The target was antibiotic biosynthesis monooxygenase from Alphaproteobacteria.

Target sequence: MYIAMNRFKVIKGMEAEFEEVWRNRPRNLHEMEGYVSFNLLKGATAEDHTLYSSHTVWQTQENFVAWTKSQQFRDSHKGAGDRKPMFLGHPNFEGFESVEGVG

Starting nanobody, numbered sequentially along the chain: QVQLVESGGGLVQAGGTLKLSCAASGSDSLIIVMAWYRQAPGKQRELVASIYLGYDIYYADSVKGRFTISKDNAENTLYLRMNSLKPEDTAVYYCKASVLQGNLLKDYWGQGTQVTVSS

Folding the sequences together gives this model.
């Protein structure tokens, strides 16, 4: 399996607004080959941010890459341009392949 | 292998406009980030603007409201439109791409294009 995470440093005080954007966001992931699951994860709160991550599970890395090049991906990211920034910098990508025989 | 070719630099008067292009070629790999950096004489290379996974845009404070980054997915080309140019914007502008090739995350740089803004 392949796990793709986008990590967001959400500005303190904007957590509820950030989560609401994700609740209202259309997601067509179920249409994609190899899709397994999606969750938005809330992490620890630091001095200037609260850590969040999108957490998407795929059968293979190739399934993830195909999704990033798809119309479904573009549609889910429409309107990202002119909103007030809710997080510091840009998201950070982390990709993980499951280790055979561990887990 | 990814190759990055910048173009569009030149000499322009203060208040003018330039559009930089960076054509990416050479691989079916996933581009995680594309960005413009610049380096003025005697200074460290600094991030100007970036696009993360084709949608999340960042600008340095010094260029907000004046510069616009964009990407043409069909041509796989990154652009930087620079309006209201100042002498302080004089630098070599570099294109950078962070690319995922299998399990390898690798950075590629272009050769740079000179931008000179005269007063």
């Amino acid at each position: 399996m392949y796990i793709a995470m986008n990590r967001f440093k959400v500005i303190k005080g904007m957590e509820a607004e950030f989560e609401e954007v994700w609740r209202n966001r259309p997601r067509n992931l179920h249409e994609m080959e190899g899709y397994v699951s999606f969750n938005l994860l809330k992490g620890a709160t630091a001095e200037d941010h609260t850590l969040y991550s999108s957490h998407t599970v795929w059968q293979t890395q190739e399934n993830f890459v195909a999704w990033t090049k798809s119309q479904q991906f573009r549609d889910s990211h429409k309107g990202a341009g002119d909103r007030k920034p809710m997080f510091l910098g840009h998201p950070n990508f982390e990709g993980f392949e499951s280790v055979e025989g561990v887990g | 292998q990814v190759q990055l070719v910048e173009s569009g630099g030149g000499l322009v008067q203060a208040g003018g406009t330039l559009k930089l292009s960076c054509a990416a070629s050479g691989s079916d790999s996933l581009i995680i980030v594309m960005a413009w950096y610049r380096q003025a004489p005697g200074k460290q290379r600094e991030l100007v603007a970036s696009i993360y996974l084709g949608y999340d845009i960042y600008y340095a404070d010094s260029v907000k409201g004046r510069f616009t980054i964009s990407k043409d997915n069909a041509e796989n080309t990154l652009y930087l439109r620079m309006n209201s140019l100042k002498p302080e914007d004089t630098a070599v502008y570099y294109c950078k791409a962070s690319v995922l090739q299998g399990n390898l995350l690798k950075d590629y740089w272009g050769q740079g294009t000179q931008v000179t803004v005269s007063s």

All structures and outcomes below were predicted by a structural model, and none was measured.

## Variant 1: Y52W/G102S

Binder Tyr52, in CDR2, hydrogen-bonded to target Asn6 and the Phe93 backbone while packing against Asn6, Pro91, Asn92 and Phe93. In CDR3, the Gly102 backbone hydrogen-bonded to target Gln61. With Y52W/G102S, the binder was predicted to bind more weakly than the starting design, which remained the current lead. No reliable pose emerged. Tryptophan is bulkier and lacks tyrosine's hydroxyl, but serine could also have disturbed CDR3.

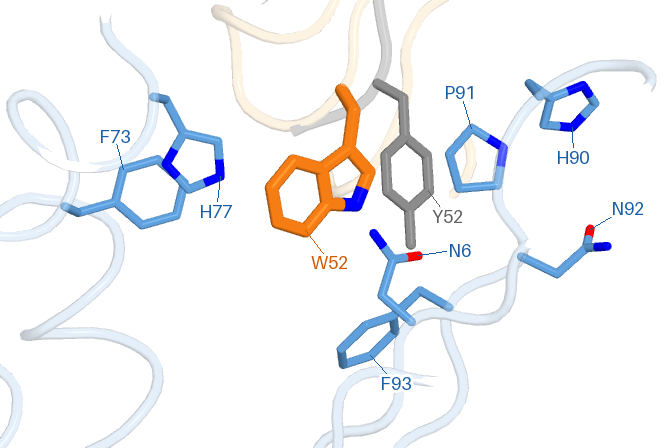
Y52W near target Asn6, Pro91 and Phe93, with the old side chain gray, the new one orange and target residues blue. Dashes in these pictures mark polar contacts in a single prediction; the text counts only contacts that most of the models share.

## Variant 2: Y52H/L100P

Tyr52 was replaced along with CDR3's Leu100, both of which touched target Phe93. Set against the current lead, Y52H/L100P was a weaker predicted binder. Its placement was uncertain. Histidine may have been too short for tyrosine's hydrogen bonds, and proline may have distorted the loop.

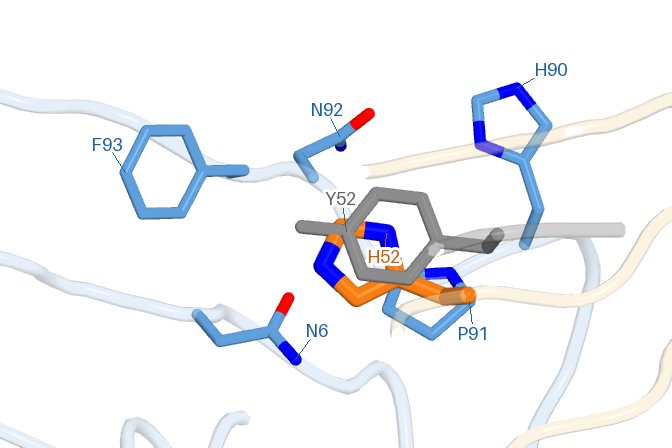
Y52H near target Asn6, Pro91 and Phe93.

## Variant 3: S29E

Ser29, in CDR1, only grazed target Lys69. S29E left the predicted interaction essentially undisturbed and was not kept. Glutamate also just brushed the lysine, suggesting that no firm salt bridge formed. Elsewhere, binder Tyr55 gained a hydrogen bond to target His77, without evident benefit.

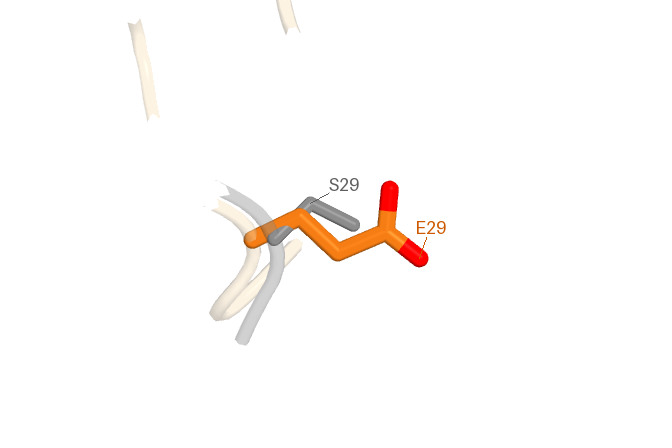
S29E, with no target residue close enough to be drawn.

## Variant 4: L30S/L100H

Leu30, in CDR1, rested on the target's helical Phe64, Val65 and Thr68, and Leu100 on Phe93. The L30S/L100H form was expected to grip the target less tightly. The model could not place it confidently. Both replacements put polar groups against largely nonpolar surfaces, so either could have been responsible.

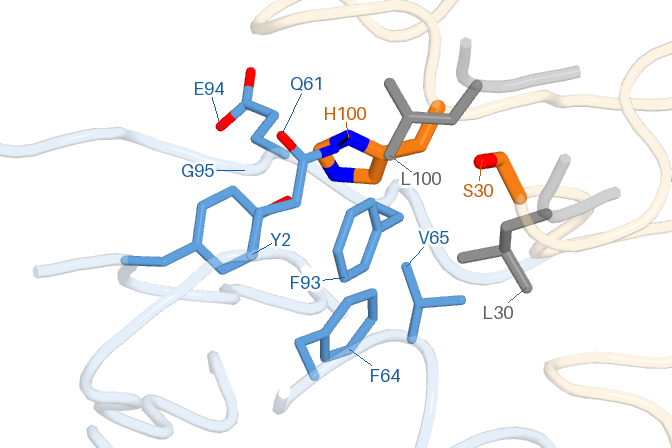
L30S/L100H near target Phe64, Val65 and Phe93.

## Variant 5: I57L

Ile57, in CDR2, had no steady contact with the target. The prediction for I57L was better, and it became the current lead. Leucine made only a glancing contact with target Gly81, which hardly explained the gain. Moving the side chain's branch away from the backbone may have helped CDR2 settle.

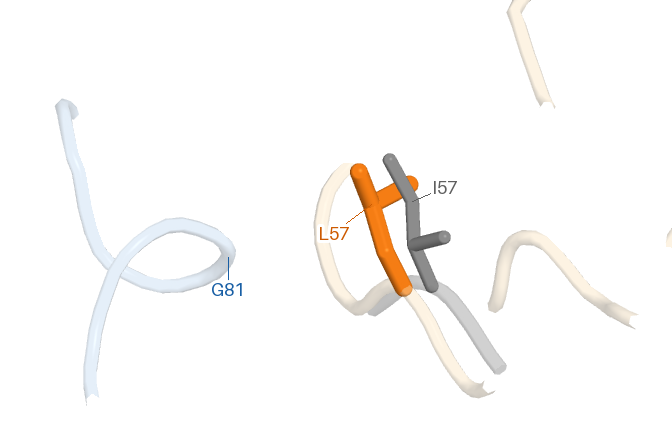
I57L beside target Gly81.

## Variant 6: D56L/K106R

Asp56, in CDR2, lay against the target loop residues Phe87 and Pro91, while CDR3's Lys106 made no lasting contact. With D56L/K106R, the binder was predicted to bind about as strongly as the current lead, and neither replacement was retained. Leu56 kept the same partners, Arg106 found none, and binder Tyr52 traded target Asn92 for His90. Leucine seemed a natural match for this nonpolar patch, yet the pair brought no gain.

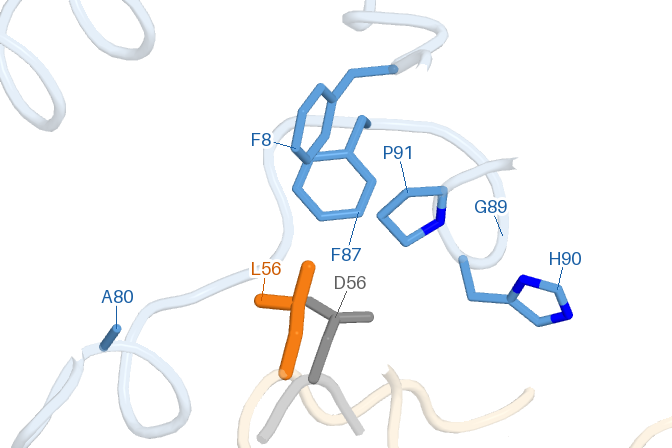
D56L near target Phe87 and Pro91.

## Variant 7: Y58H

Tyr58, in CDR2, packed against target Gly89. Y58H proved a roughly equivalent binder in the model and was set aside. Histidine lay against target His90 instead, which also gained hydrogen bonds from binder Ser50 and Asp56 and packing from Tyr52. However, Tyr52 lost target Asn92 and Tyr55 lost target Ala80, so gains and losses may have cancelled.

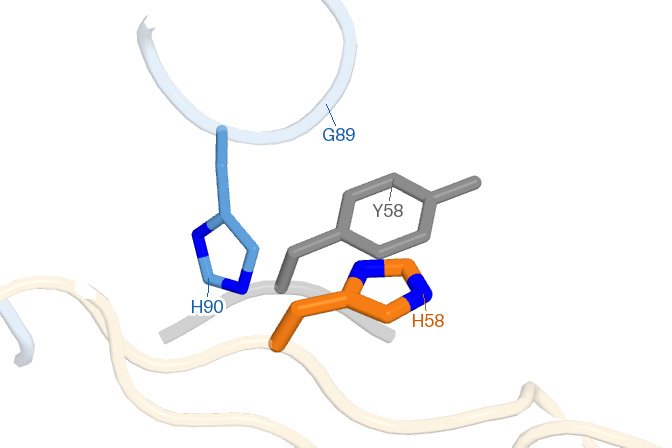
Y58H beside target Gly89 and His90.

## Variant 8: D56L/N103L

Asp56 still faced target Phe87 and Pro91, and CDR3's Asn103 lightly touched target Gln61 and Glu97. D56L/N103L reinforced the predicted interaction and became the current lead. Leu56 retained both partners and Leu103 packed against Glu97, although binder Tyr52 lost target Asn92. The contrast with D56L/K106R pointed toward N103L, but neither leucine was tested alone.

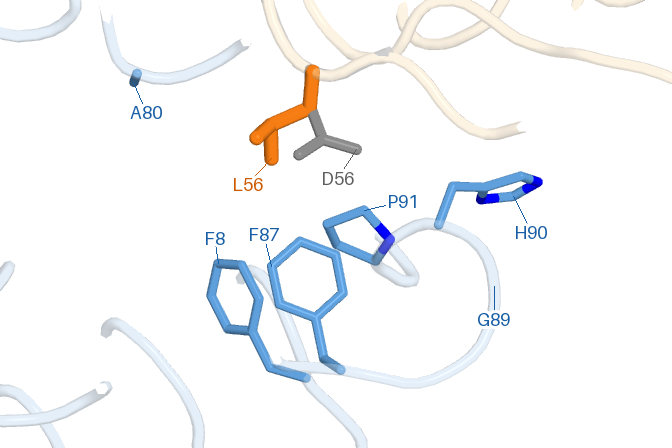
D56L near target Phe87 and Pro91.

## Variant 9: S29A/S98Q

In the current lead, neither Ser29 nor CDR3's Ser98 touched the target consistently. The S29A/S98Q form was predicted to grip more tightly and was carried forward. The new side chains made no steady contact either. Binder Tyr52 picked up target His90, while Leu103 lost target Glu97. An effect on loop shape was possible, but the contacts offered no clear explanation.

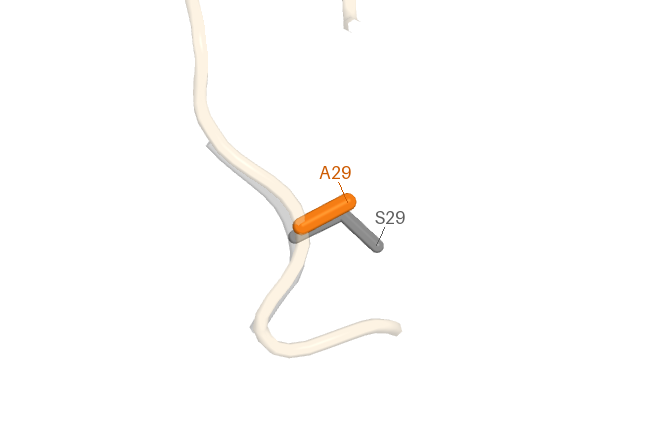
S29A, with no target residue within drawing range.

## Variant 10: M34L/L104A

Met34 in CDR1 and Leu104 in CDR3 both lacked stable target contacts. M34L/L104A came out better in the prediction and took over as the current lead. Neither new residue engaged the target steadily, but binder Leu103 regained target Glu97. The benefit was probably indirect, perhaps through how the loops were supported.

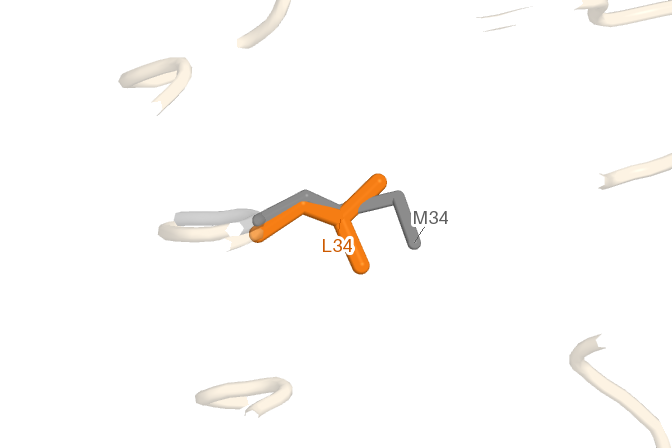
M34L, with no target residue near enough to be shown.

## Variant 11: Y52F/G102P

Tyr52 now packed against target Asn6, His90 and Pro91 and kept its original hydrogen bonds, as did Gly102 with target Gln61. With Y52F/G102P, the binder was predicted to bind more weakly than the current lead. Phenylalanine packed against Asn6, Pro91 and Phe93 but formed no hydrogen bonds, and proline scarcely reached Gln61.

The binder did add contacts: Leu53 with target Phe73, Leu100 with target Phe64, and a backbone hydrogen bond from Gln101 to target Gln61. These apparently could not make up for removing tyrosine's hydroxyl, glycine's backbone NH, or both.

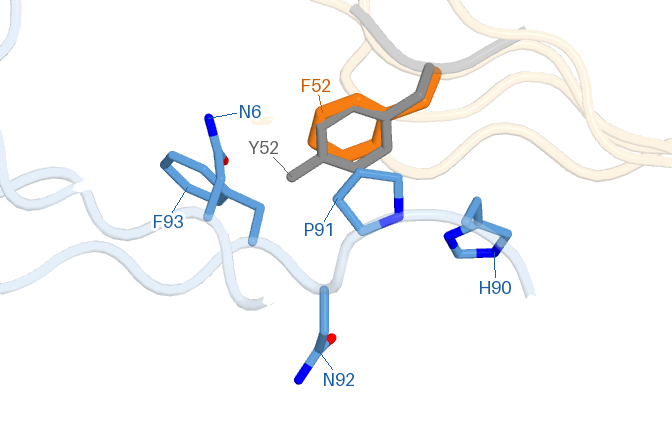
Y52F near target Asn6, Pro91 and Phe93.

## Variant 12: Y55P

Tyr55, in CDR2, covered the target's helical Phe73, His77 and Ala80. Against the current lead, Y55P was a weaker predicted binder. Proline still met Phe73 and His77 but missed Ala80, and neighbouring Leu56 lost target Phe87. The small, rigid ring probably covered less surface and shifted the loop.

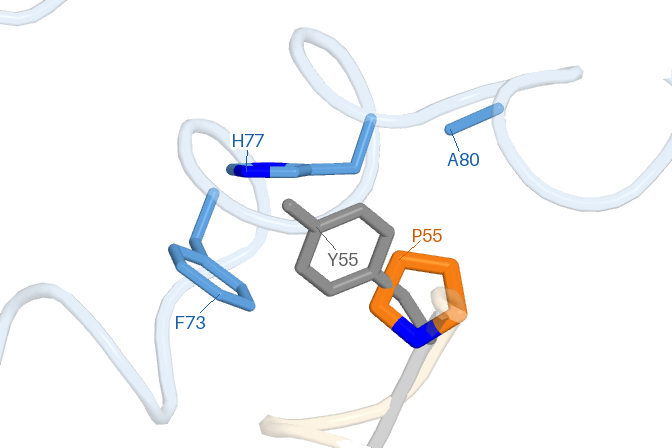
Y55P beside target Phe73, His77 and Ala80.

## Variant 13: L56A

Leu56 sat against target Phe87 and Pro91. L56A undermined the predicted interaction. Alanine only skimmed both residues, and binder Tyr52 lost target His90. This single replacement suggested that position 56 needed more than a methyl group to fill the space.

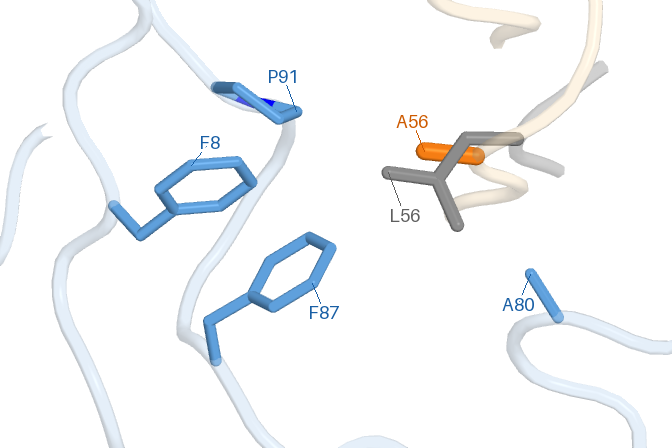
L56A near target Phe87 and Pro91.

## Variant 14: V33Y/L100Y

Val33, in CDR1, touched target His90, and Leu100 touched target Phe93. The V33Y/L100Y form was expected to grip far less tightly. Both tyrosines kept those partners, Tyr100 hydrogen-bonded to the target's Gly95 backbone, and binder Leu30 reached Phe93. However, binder Tyr58 lost target Gly89 and Leu105 lost Phe93. One or both larger rings may have displaced their neighbours.

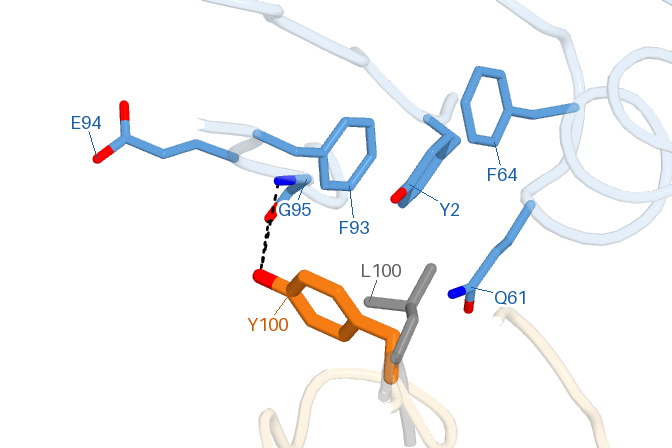
L100Y near target Phe64, Phe93 and Gly95.

## Variant 15: L56F/L103M

Leu56 contacted target Phe87 and Pro91, and Leu103 contacted target Glu97. The prediction for L56F/L103M was far worse. Phe56 kept the same partners and Met103 spread across target Tyr2, Phe96 and Glu97, while binder Tyr52 lost target His90. Crowding by phenylalanine or the flexibility of methionine may have contributed, but the contacts did not explain so large a drop.

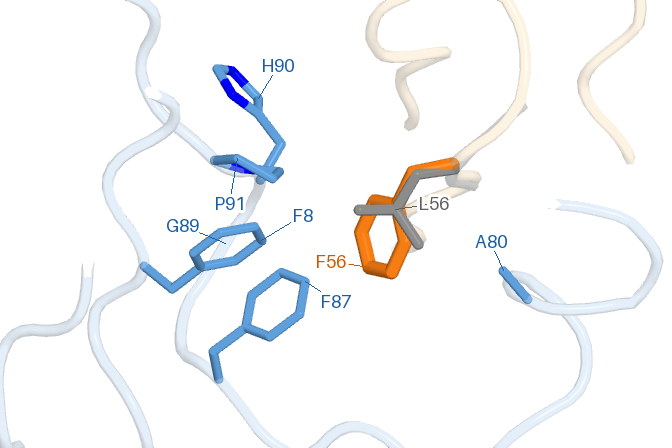
L56F near target Phe8, Phe87 and Pro91.

## Variant 16: L30F/Y52V

Leu30 lay on target Phe64, Val65 and Thr68, while Tyr52 hydrogen-bonded to target Asn6 and Phe93. With L30F/Y52V, the binder was predicted to bind far more weakly. No trustworthy pose was found. Valine offered neither tyrosine's reach nor its hydroxyl, and phenylalanine may have been too large against the helix.

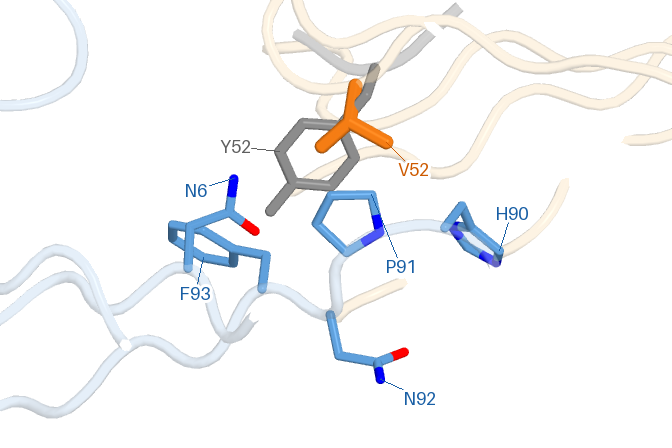
Y52V near target Asn6, Pro91 and Phe93.

## Variant 17: Y52T/G102Y

Tyr52 held target Asn6, His90, Pro91 and Phe93, and the Gly102 backbone held target Gln61. Set against the current lead, Y52T/G102Y was a far weaker predicted binder. Threonine touched only Pro91, whereas Tyr102 kept the backbone bond and added a hydrogen bond to target Glu97.

Binder Leu56 left target Phe87 and Pro91 for Phe8, and binder Ser50 and Leu57 settled on target His90 and Gly81, respectively. A hydroxyl on so short a side chain probably could not stand in for tyrosine, though G102Y may have shared the blame.

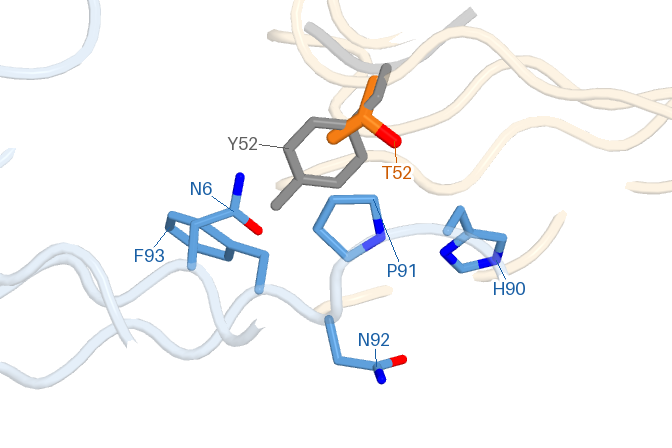
Y52T near target Asn6, Pro91 and Phe93.

## What this target wanted from a binder

The best design was variant 10, carrying S29A/M34L/D56L/I57L/S98Q/N103L/L104A. It had a confidently modelled interface and was predicted to bind far better than the start.

Final sequence: QVQLVESGGGLVQAGGTLKLSCAASGSDALIIVLAWYRQAPGKQRELVASIYLGYLLYYADSVKGRFTISKDNAENTLYLRMNSLKPEDTAVYYCKAQVLQGLALKDYWGQGTQVTVSS

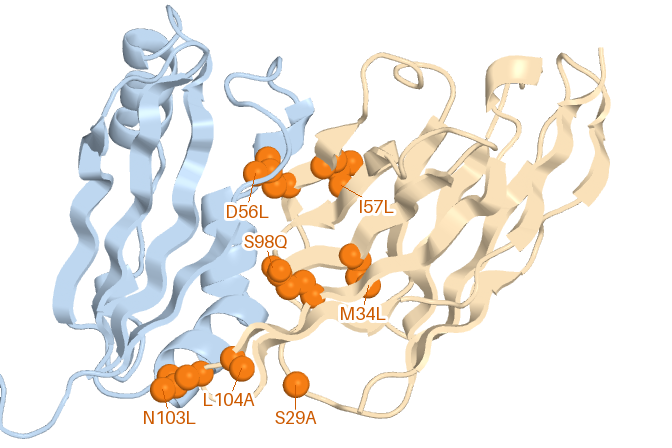
The final complex, with the target pale blue, the binder pale orange and the side chains that differ from the start as orange spheres.

The predictions favored tyrosine at binder position 52, its ring against target Asn6, His90 and Pro91 and its hydrogen bonds directed to Asn6 and the Phe93 backbone. Every variant that replaced it fared worse, although each carried a second change. They also favored the broad ring of Tyr55 over target Phe73, His77 and Ala80, and a medium-sized side chain such as leucine at 56 against target Phe87 and Pro91.

Aliphatic binder residues supplied much of the remaining interface: Leu30 on target Phe64, Val65 and Thr68; Ile32, Leu100 and Leu105 on Phe93; Val33 on His90; and Leu103 on Glu97. Gly102 provided a backbone hydrogen bond to target Gln61, and position 58 accepted tyrosine or histidine.

The predictions disfavored proline at 55 and alanine at 56 and, less certainly because the changes were paired, polar or bulkier replacements for the aliphatic contacts. Extra contacts alone did not ensure a gain. What the predictions favored was preserving the central contacts while making modest changes around them.